# Shaping a minibinder against a DUF1364 protein

A cysteine sits in a loop of the target, a DUF1364 domain-containing protein from Burkholderiaceae. That loop and a nearby helix formed much of the site for an 86-residue helical minibinder.

Target sequence: MTARISGLGIPKALTYRNKRIRESARDEECLVRLPGICMHGTAATIWSHYRGSAGGKGGALKSDDLCGAYACTACDAAYDGQQPPPAGMTYADVVAAWHEGHIRSIVRLHAKGVI

Starting binder: MSKIIELFKEFKEVMRSLNVRFKKKADDEEAKKRLKRIEEEFEKHDKKYSAFFKKAPKADNKKELVKLRAGYLDVFKEFMLIFEIN

Backbone model:
């Protein structure tokens, strides 16, 4: 069966949590890097969770630790819609930057052995 | 655009590395069948993403790129859940 089939008939797969991934953000730099907003440095980096794909239910945001990115709290807030996008960017641009950050973060997690 | 393609190549190598590791751990027939199906889904999604990069040279196609990347999140999530089954 495909990966998407497990989401149809296997409710437990909806609640994946991995503390090791969440705690791995310590001392990491932001990989989302929104211009004019990004705090840079390592002091404020968190594991930013994917905001639900269809823009519908946000209930899965914190429950799926595989779908995230190293983001400073300012970049996370922009992605989460709590502050406006950087000057000259739309929200779609912010989401695109977050997805690039996700890919960079997975590469980084693998490189340092977390996954 | 070249930078995005290289980032995608790195991500694909991570996915293949993880799949190799799980294949070594899969010791029953059901686990092996699950791996094969997930690998097929990854390759199917990878073809869609690669085709998009051939057709999407401009940044103003960001909404479509976001949709394709969301598809990667779904495939990645299901793929990684195999590694967390113990």
């Amino acid at each position: 069966m495909t990966a998407r089939i497990s989401g149809l008939g296997i409710p437990k797969a909806l609640t994946y949590r991995n503390k090791r991934i969440r705690e791995s953000a310590r001392d990491e730099e932001c990989l989302v890097r929104l211009p004019g907003i990004c705090m840079h440095g390592t002091a404020a980096t968190i594991w930013s969770h994917y905001r639900g794909s269809a823009g519908g239910k946000g209930g899965a945001l914190k429950s799926d630790d595989l779908c995230g990115a190293y983001a400073c709290t300012a970049c996370d807030a922009a992605y989460d819609g709590q502050q406006p996008p950087p000057a000259g960017m739309t929200y779609a641009d912010v989401v695109a930057a977050w997805h690039e950050g996700h890919i960079r973060s997975i590469v980084r997690l693998h490189a340092k052995g977390v996954i | 655009m070249s930078k995005i393609i290289e980032l995608f190549k790195e991500f694909k190598e991570v996915m293949r590395s993880l799949n190799v590791r799980f294949k070594k751990k899969a010791d029953d027939e059901e686990a092996k069948k699950r791996l094969k199906r997930i690998e097929e889904e990854f390759e199917k999604h990878d073809k869609k993403y690669s085709a998009f990069f051939k057709k999407a040279p401009k940044a103003d196609n960001k909404k479509e790129l976001v949709k394709l990347r969301a598809g990667y999140l779904d495939v990645f999530k299901e793929f990684m859940l195999i590694f967390e089954i113990n």

The structures and outcomes described here were all computed, and none was checked by experiment. The binder's first and third helices initially lay against the target, pairing hydrophobic contacts with salt bridges to target D64, D93 and E100. Each variant was built on, and compared with, the working design, meaning the best one so far. Residues belong to the binder unless marked as the target's.

## 1. S17Y and F76W

S17Y with F76W was predicted to be damaging. In helix 1, S17 had hydrogen-bonded to target H110, while F76 in helix 3 had rested against target L66 and I106. The variant could not be placed reliably. Both replacements were larger, so crowding was a plausible cause.

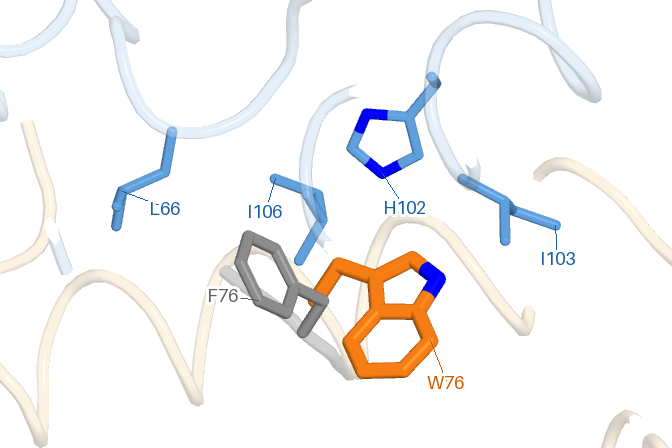
F76W overlaid on the earlier pose near target L66 and I106, with the old side chain gray, the new one orange and target residues blue. Here and below, any dashes link polar atoms that lie close in one sampled model; the text goes by what most predictions agree on, which may be fewer bonds.

## 2. I38L and D74Q

Together, I38L and D74Q were predicted to be advantageous. Position 38, in helix 2, made no lasting target contact either way. Neither had D74, but the longer, neutral Q74 grazed target A54. The binder shifted, and K77 gained packing against target L66, which may have helped. This became the working design.

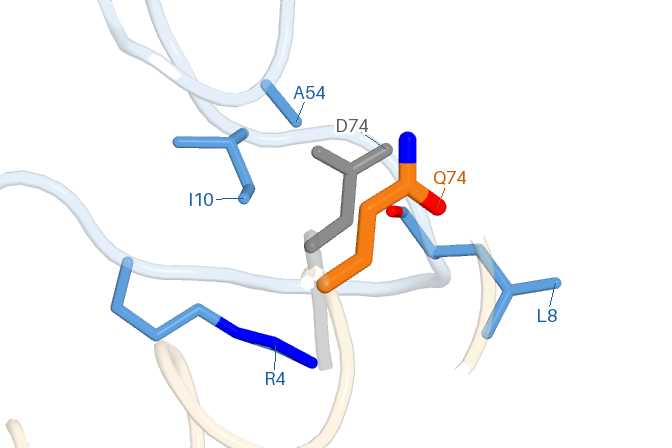
D74Q with target R4, L8, I10 and A54.

## 3. E41R and L73I

The pairing of E41R and L73I was predicted to be tolerated, and the working design stayed. Position 41 remained off the interface. L73, in helix 3, had nestled among target Y50, C67, W98 and H102. Isoleucine exchanged target W98 for H99, suggesting that this largely aromatic pocket accepted differently shaped hydrophobic side chains.

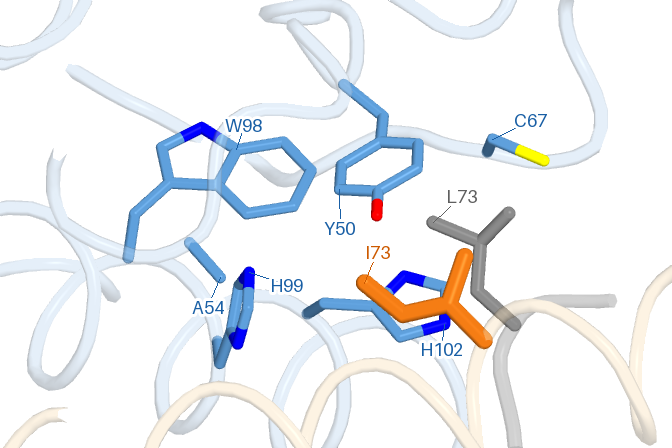
L73I among target Y50, C67, W98, H99 and H102.

## 4. S17Q and L73H

S17Q plus L73H was predicted to be damaging. Q17 preserved the hydrogen bond to target H110 and added packing there. H73 retained target C67 and H102 but lost Y50 and W98, so its polar ring seemed the likelier culprit.

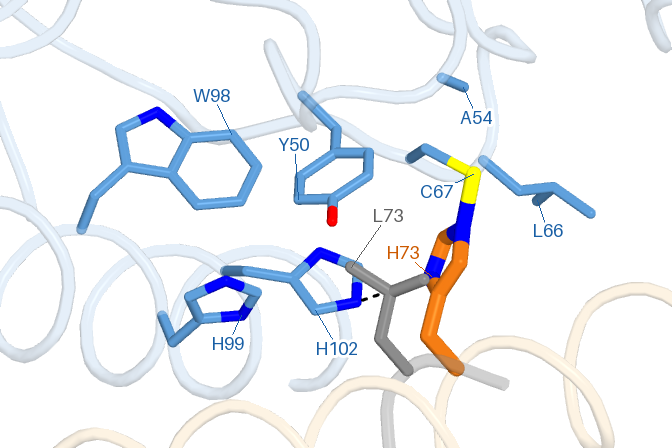
L73H near target Y50, C67, W98 and H102.

## 5. G71E, L73M and F76L

Combining G71E, L73M and F76L was predicted to be damaging. Position 71 stayed clear of the target, and M73 kept leucine's partners. F76 had reached target L66, I106 and I115, whereas L76 met L66 and C67, perhaps being too small to span the patch. The binder moved, gaining R69 packing on target A96 but losing the S17 hydrogen bond and some K62 and V66 packing.

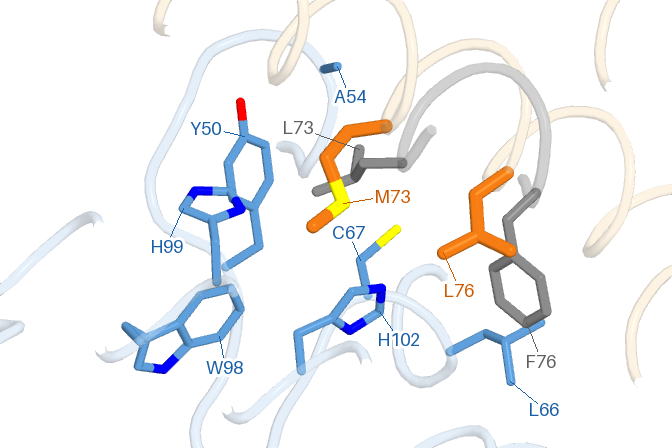
L73M and F76L near target Y50, L66, C67 and H102, with the old binder overlaid on the new pose.

## 6. F76Y, K77F and I85Y

F76Y, K77F and I85Y were together predicted to be severely damaging. No dependable pose emerged. Phenylalanine could not replace K77's salt bridge to target D64, and Y76 brought a hydroxyl to a hydrophobic patch. Loop residue I85 had only brushed target Y16 and I115. Any of these edits could have contributed.

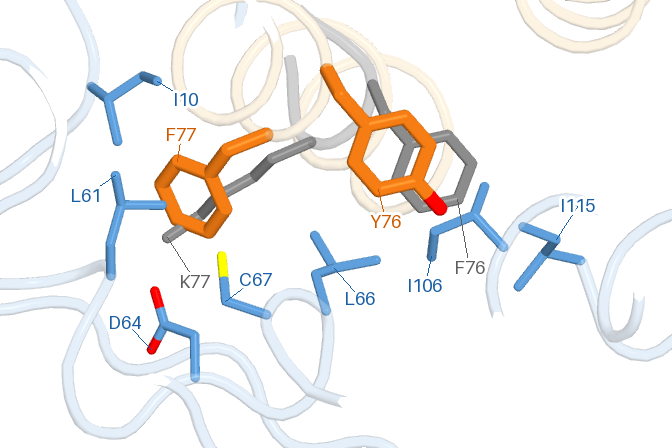
K77F and F76Y near target D64, L66, I106 and I115.

## 7. E10D and E41N

E10D with E41N was predicted to be tolerated, leaving the working design unchanged. The shorter D10, in helix 1, still leaned on target V107, and N41 stayed off the interface. L18 lost contact with target I115 without an evident net cost.

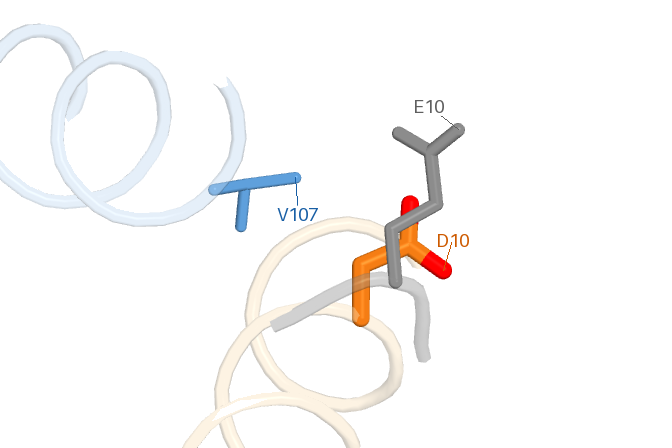
E10D beside target V107.

## 8. F8L and F76Y

Pairing F8L with F76Y was predicted to be strongly damaging. In helix 1, F8 had touched target I103, which L8 no longer reached. Y76 kept target L66 and I106 but lost I115. As the binder shifted, K62 and V66 lost packing against target D93, V95 and A96. Tyrosine's hydroxyl may have fitted poorly, though the smaller L8 could also have been responsible.

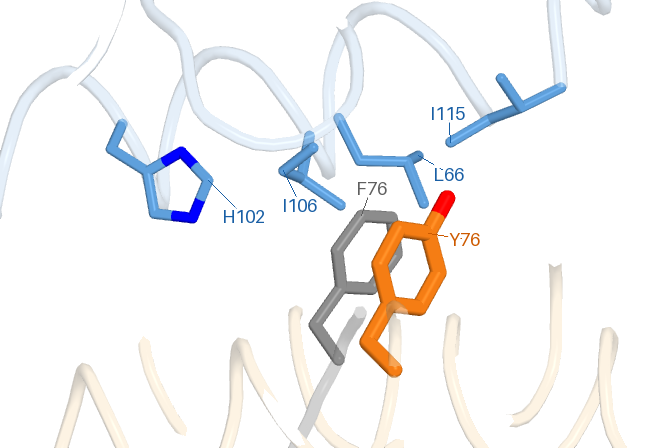
F76Y with target L66, H102, I106 and I115.

## 9. R34M, L73R and L81F

The combination of R34M, L73R and L81F was predicted to be severely damaging. R34, in helix 2, had held no stable contact, L73 had occupied the aromatic pocket, and L81 had lain against target Y16 and L66. The variant's position was left uncertain. Burying arginine's charge was one plausible cost, and crowding by F81 another.

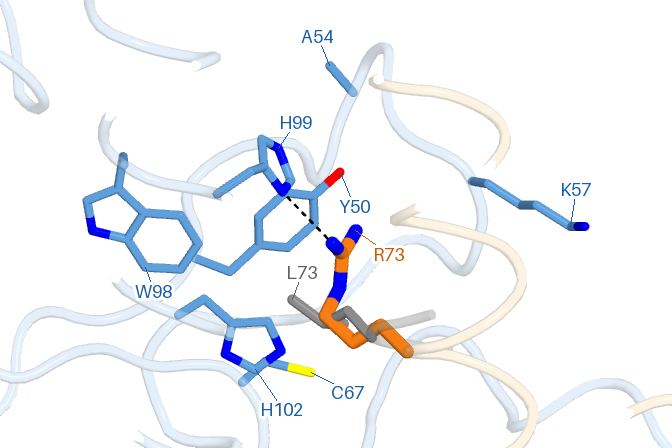
L73R near target Y50, C67, W98 and H102.

## 10. R37E, A70I and L73M

R37E, A70I and L73M were jointly predicted to be advantageous and were carried forward. Position 37 stayed off the interface. A70 had skimmed target Y50 and H99, while the larger I70 packed against H99. M73 kept target Y50, C67 and H102 and traded W98 for H99. The shifted pose brought R34 to target I5 and parted L18 from target I115.

Fuller packing around target H99 may explain the gain. L73M had also appeared in damaging variant 5, so methionine alone could not be credited.

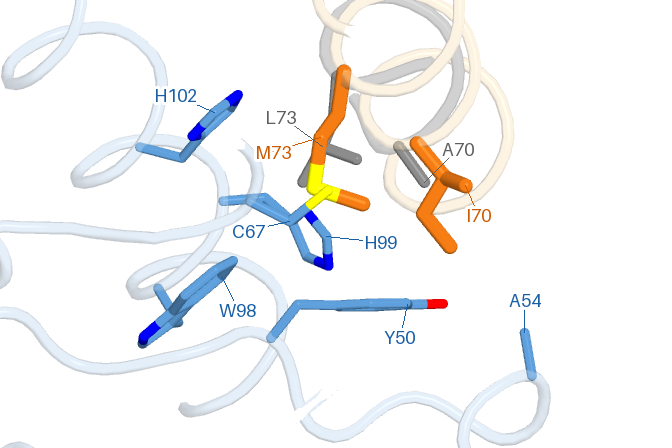
L73M and A70I with target Y50, C67, H99 and H102.

## 11. K62A, R69V and F76K

Making K62A, R69V and F76K together was predicted to be severely damaging. K62 and R69, in helix 3, had formed salt bridges with target D93 and E100, respectively, and R69 had hydrogen-bonded to the backbone of target A96. The edits removed those charged groups and put lysine at the hydrophobic patch. No credible pose remained.

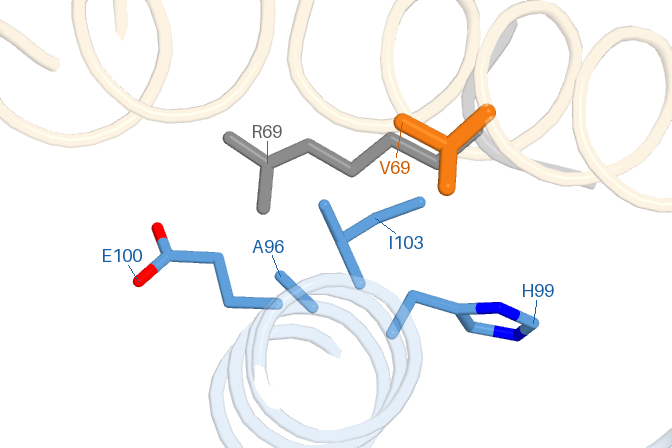
R69V overlaid on the earlier pose near target A96, H99 and E100.

## 12. F11Y and Y72N

F11Y alongside Y72N was predicted to be tolerated but was not kept. Y11 preserved phenylalanine's contacts with target I103 and I106, apparently leaving room for its hydroxyl. Position 72 only grazed target I103 either way. The binder shifted, bringing R69 against target I103 while I4, F8 and R34 lost packing.

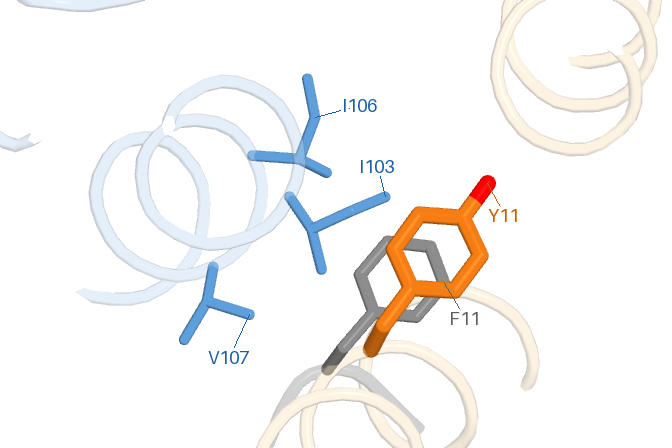
F11Y beside target I103, I106 and V107.

## 13. F8M, F11L and F76I

The trio F8M, F11L and F76I was predicted to be damaging. M8 and L11 retained their predecessors' partners, but I76 kept only target L66, losing I106 and I115. In the altered pose, M80 reached target Y16, while R34, M73 and K77 lost some packing. Removing the aromatic rings probably left the interface less well filled.

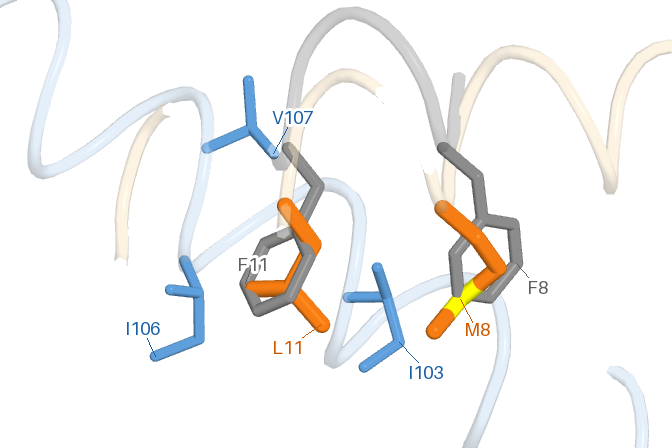
F11L and F8M near target I103, I106 and V107.

## 14. F11Q and M73T

F11Q with M73T was predicted to be strongly damaging. Q11 held target I103 but lost I106. T73 kept target C67 and hydrogen-bonded to target H102, yet gave up Y50 and H99. The binder moved, and I4, F8 and V66 lost contacts. The new hydrogen bond apparently could not repay the lost hydrophobic packing.

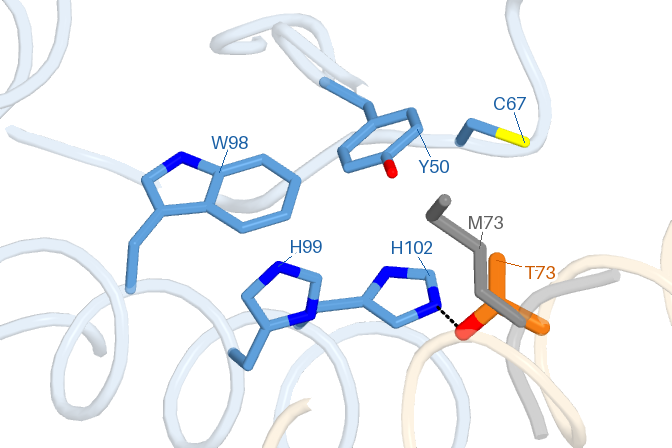
M73T among target Y50, C67, H99 and H102.

## 15. F11L and I70L

Together, F11L and I70L were predicted to be severely damaging. L11 still met target I103 and I106, and L70 added target Y50 to H99. The pose shifted, however, separating M73 from target H99, and K77 and L81 from target L66. The edited residues' own contacts did not explain so large a decline.

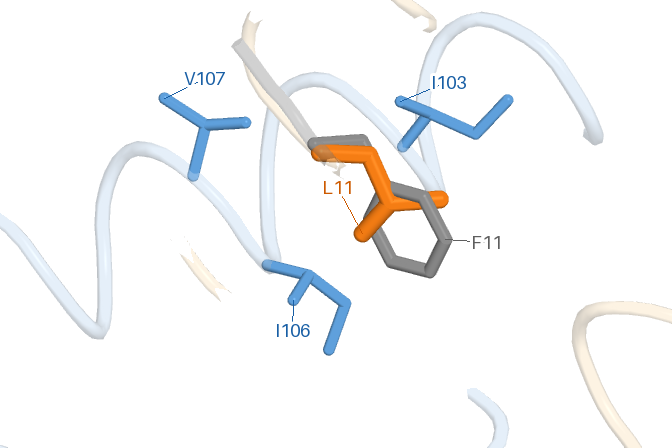
F11L with target I103, I106 and V107.

## 16. F53V and K77R

F53V plus K77R was predicted to be advantageous and became the working design. Position 53, in helix 2, remained away from the target. R77 kept lysine's salt bridge to target D64 and its packing on target D64 and L66. It also reached target L61 and hydrogen-bonded to the backbone of target L14, while the shift in pose cost R34 its contact. Arginine's longer reach and additional hydrogen-bond donors plausibly helped, although F53V may have contributed.

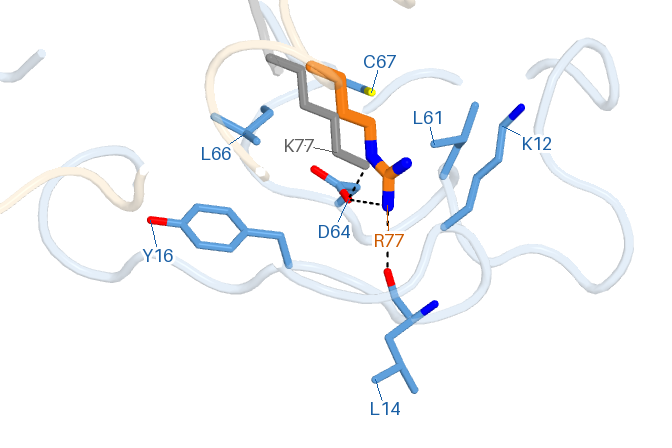
K77R with target L14, L61, D64 and L66.

## 17. G71E and I85Q

G71E with I85Q was predicted to be strongly damaging. Position 71 again made no lasting contact. I85 had by now settled against target I115, whereas polar Q85 merely brushed target P11. The binder shifted, and I4 and F8 lost their packing. Losing a hydrophobic anchor may have mattered, but G71E had also featured in damaging variant 5.

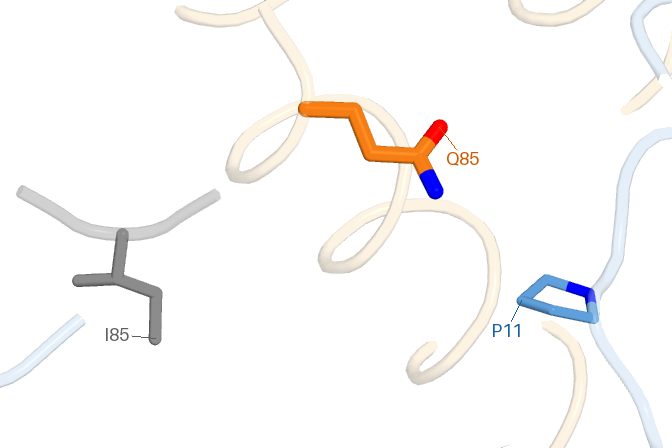
I85Q near target P11, with the old binder overlaid on the new pose.

## What the target wanted

Variant 16 was the best overall, carrying R37E, I38L, F53V, A70I, L73M, D74Q and K77R. It was predicted to be far better than the start, with a confidently modelled interface.

Final binder: MSKIIELFKEFKEVMRSLNVRFKKKADDEEAKKRLKELEEEFEKHDKKYSAFVKKAPKADNKKELVKLRIGYMQVFREFMLIFEIN

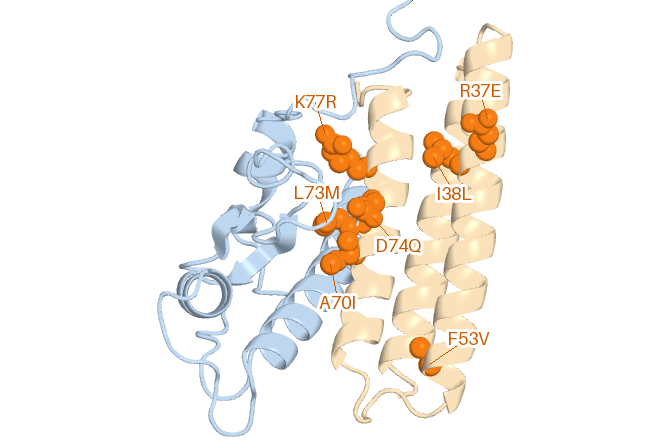
The final complex, with the target pale blue, the binder pale orange and side chains that differ from the start as orange spheres.

Because edits always came in groups, individual preferences remained inferences. The predictions favored a hydrophobic core: F76 against target L66, I106 and I115; an aromatic ring at 11 against target I103 and I106; and methionine, leucine or isoleucine at 73, among target Y50, C67 and H102. I70 on target H99 and I85 on target I115 extended that packing.

Around the core, the predictions favored positive side chains, with R77 at target D64, K62 at target D93 and R69 reaching the backbone of target A96. Positions 10 and 41 accepted substitutions. They disfavored variants that replaced F76, put polar or charged residues at 73, gave up the ring at 11, or removed those positive charges.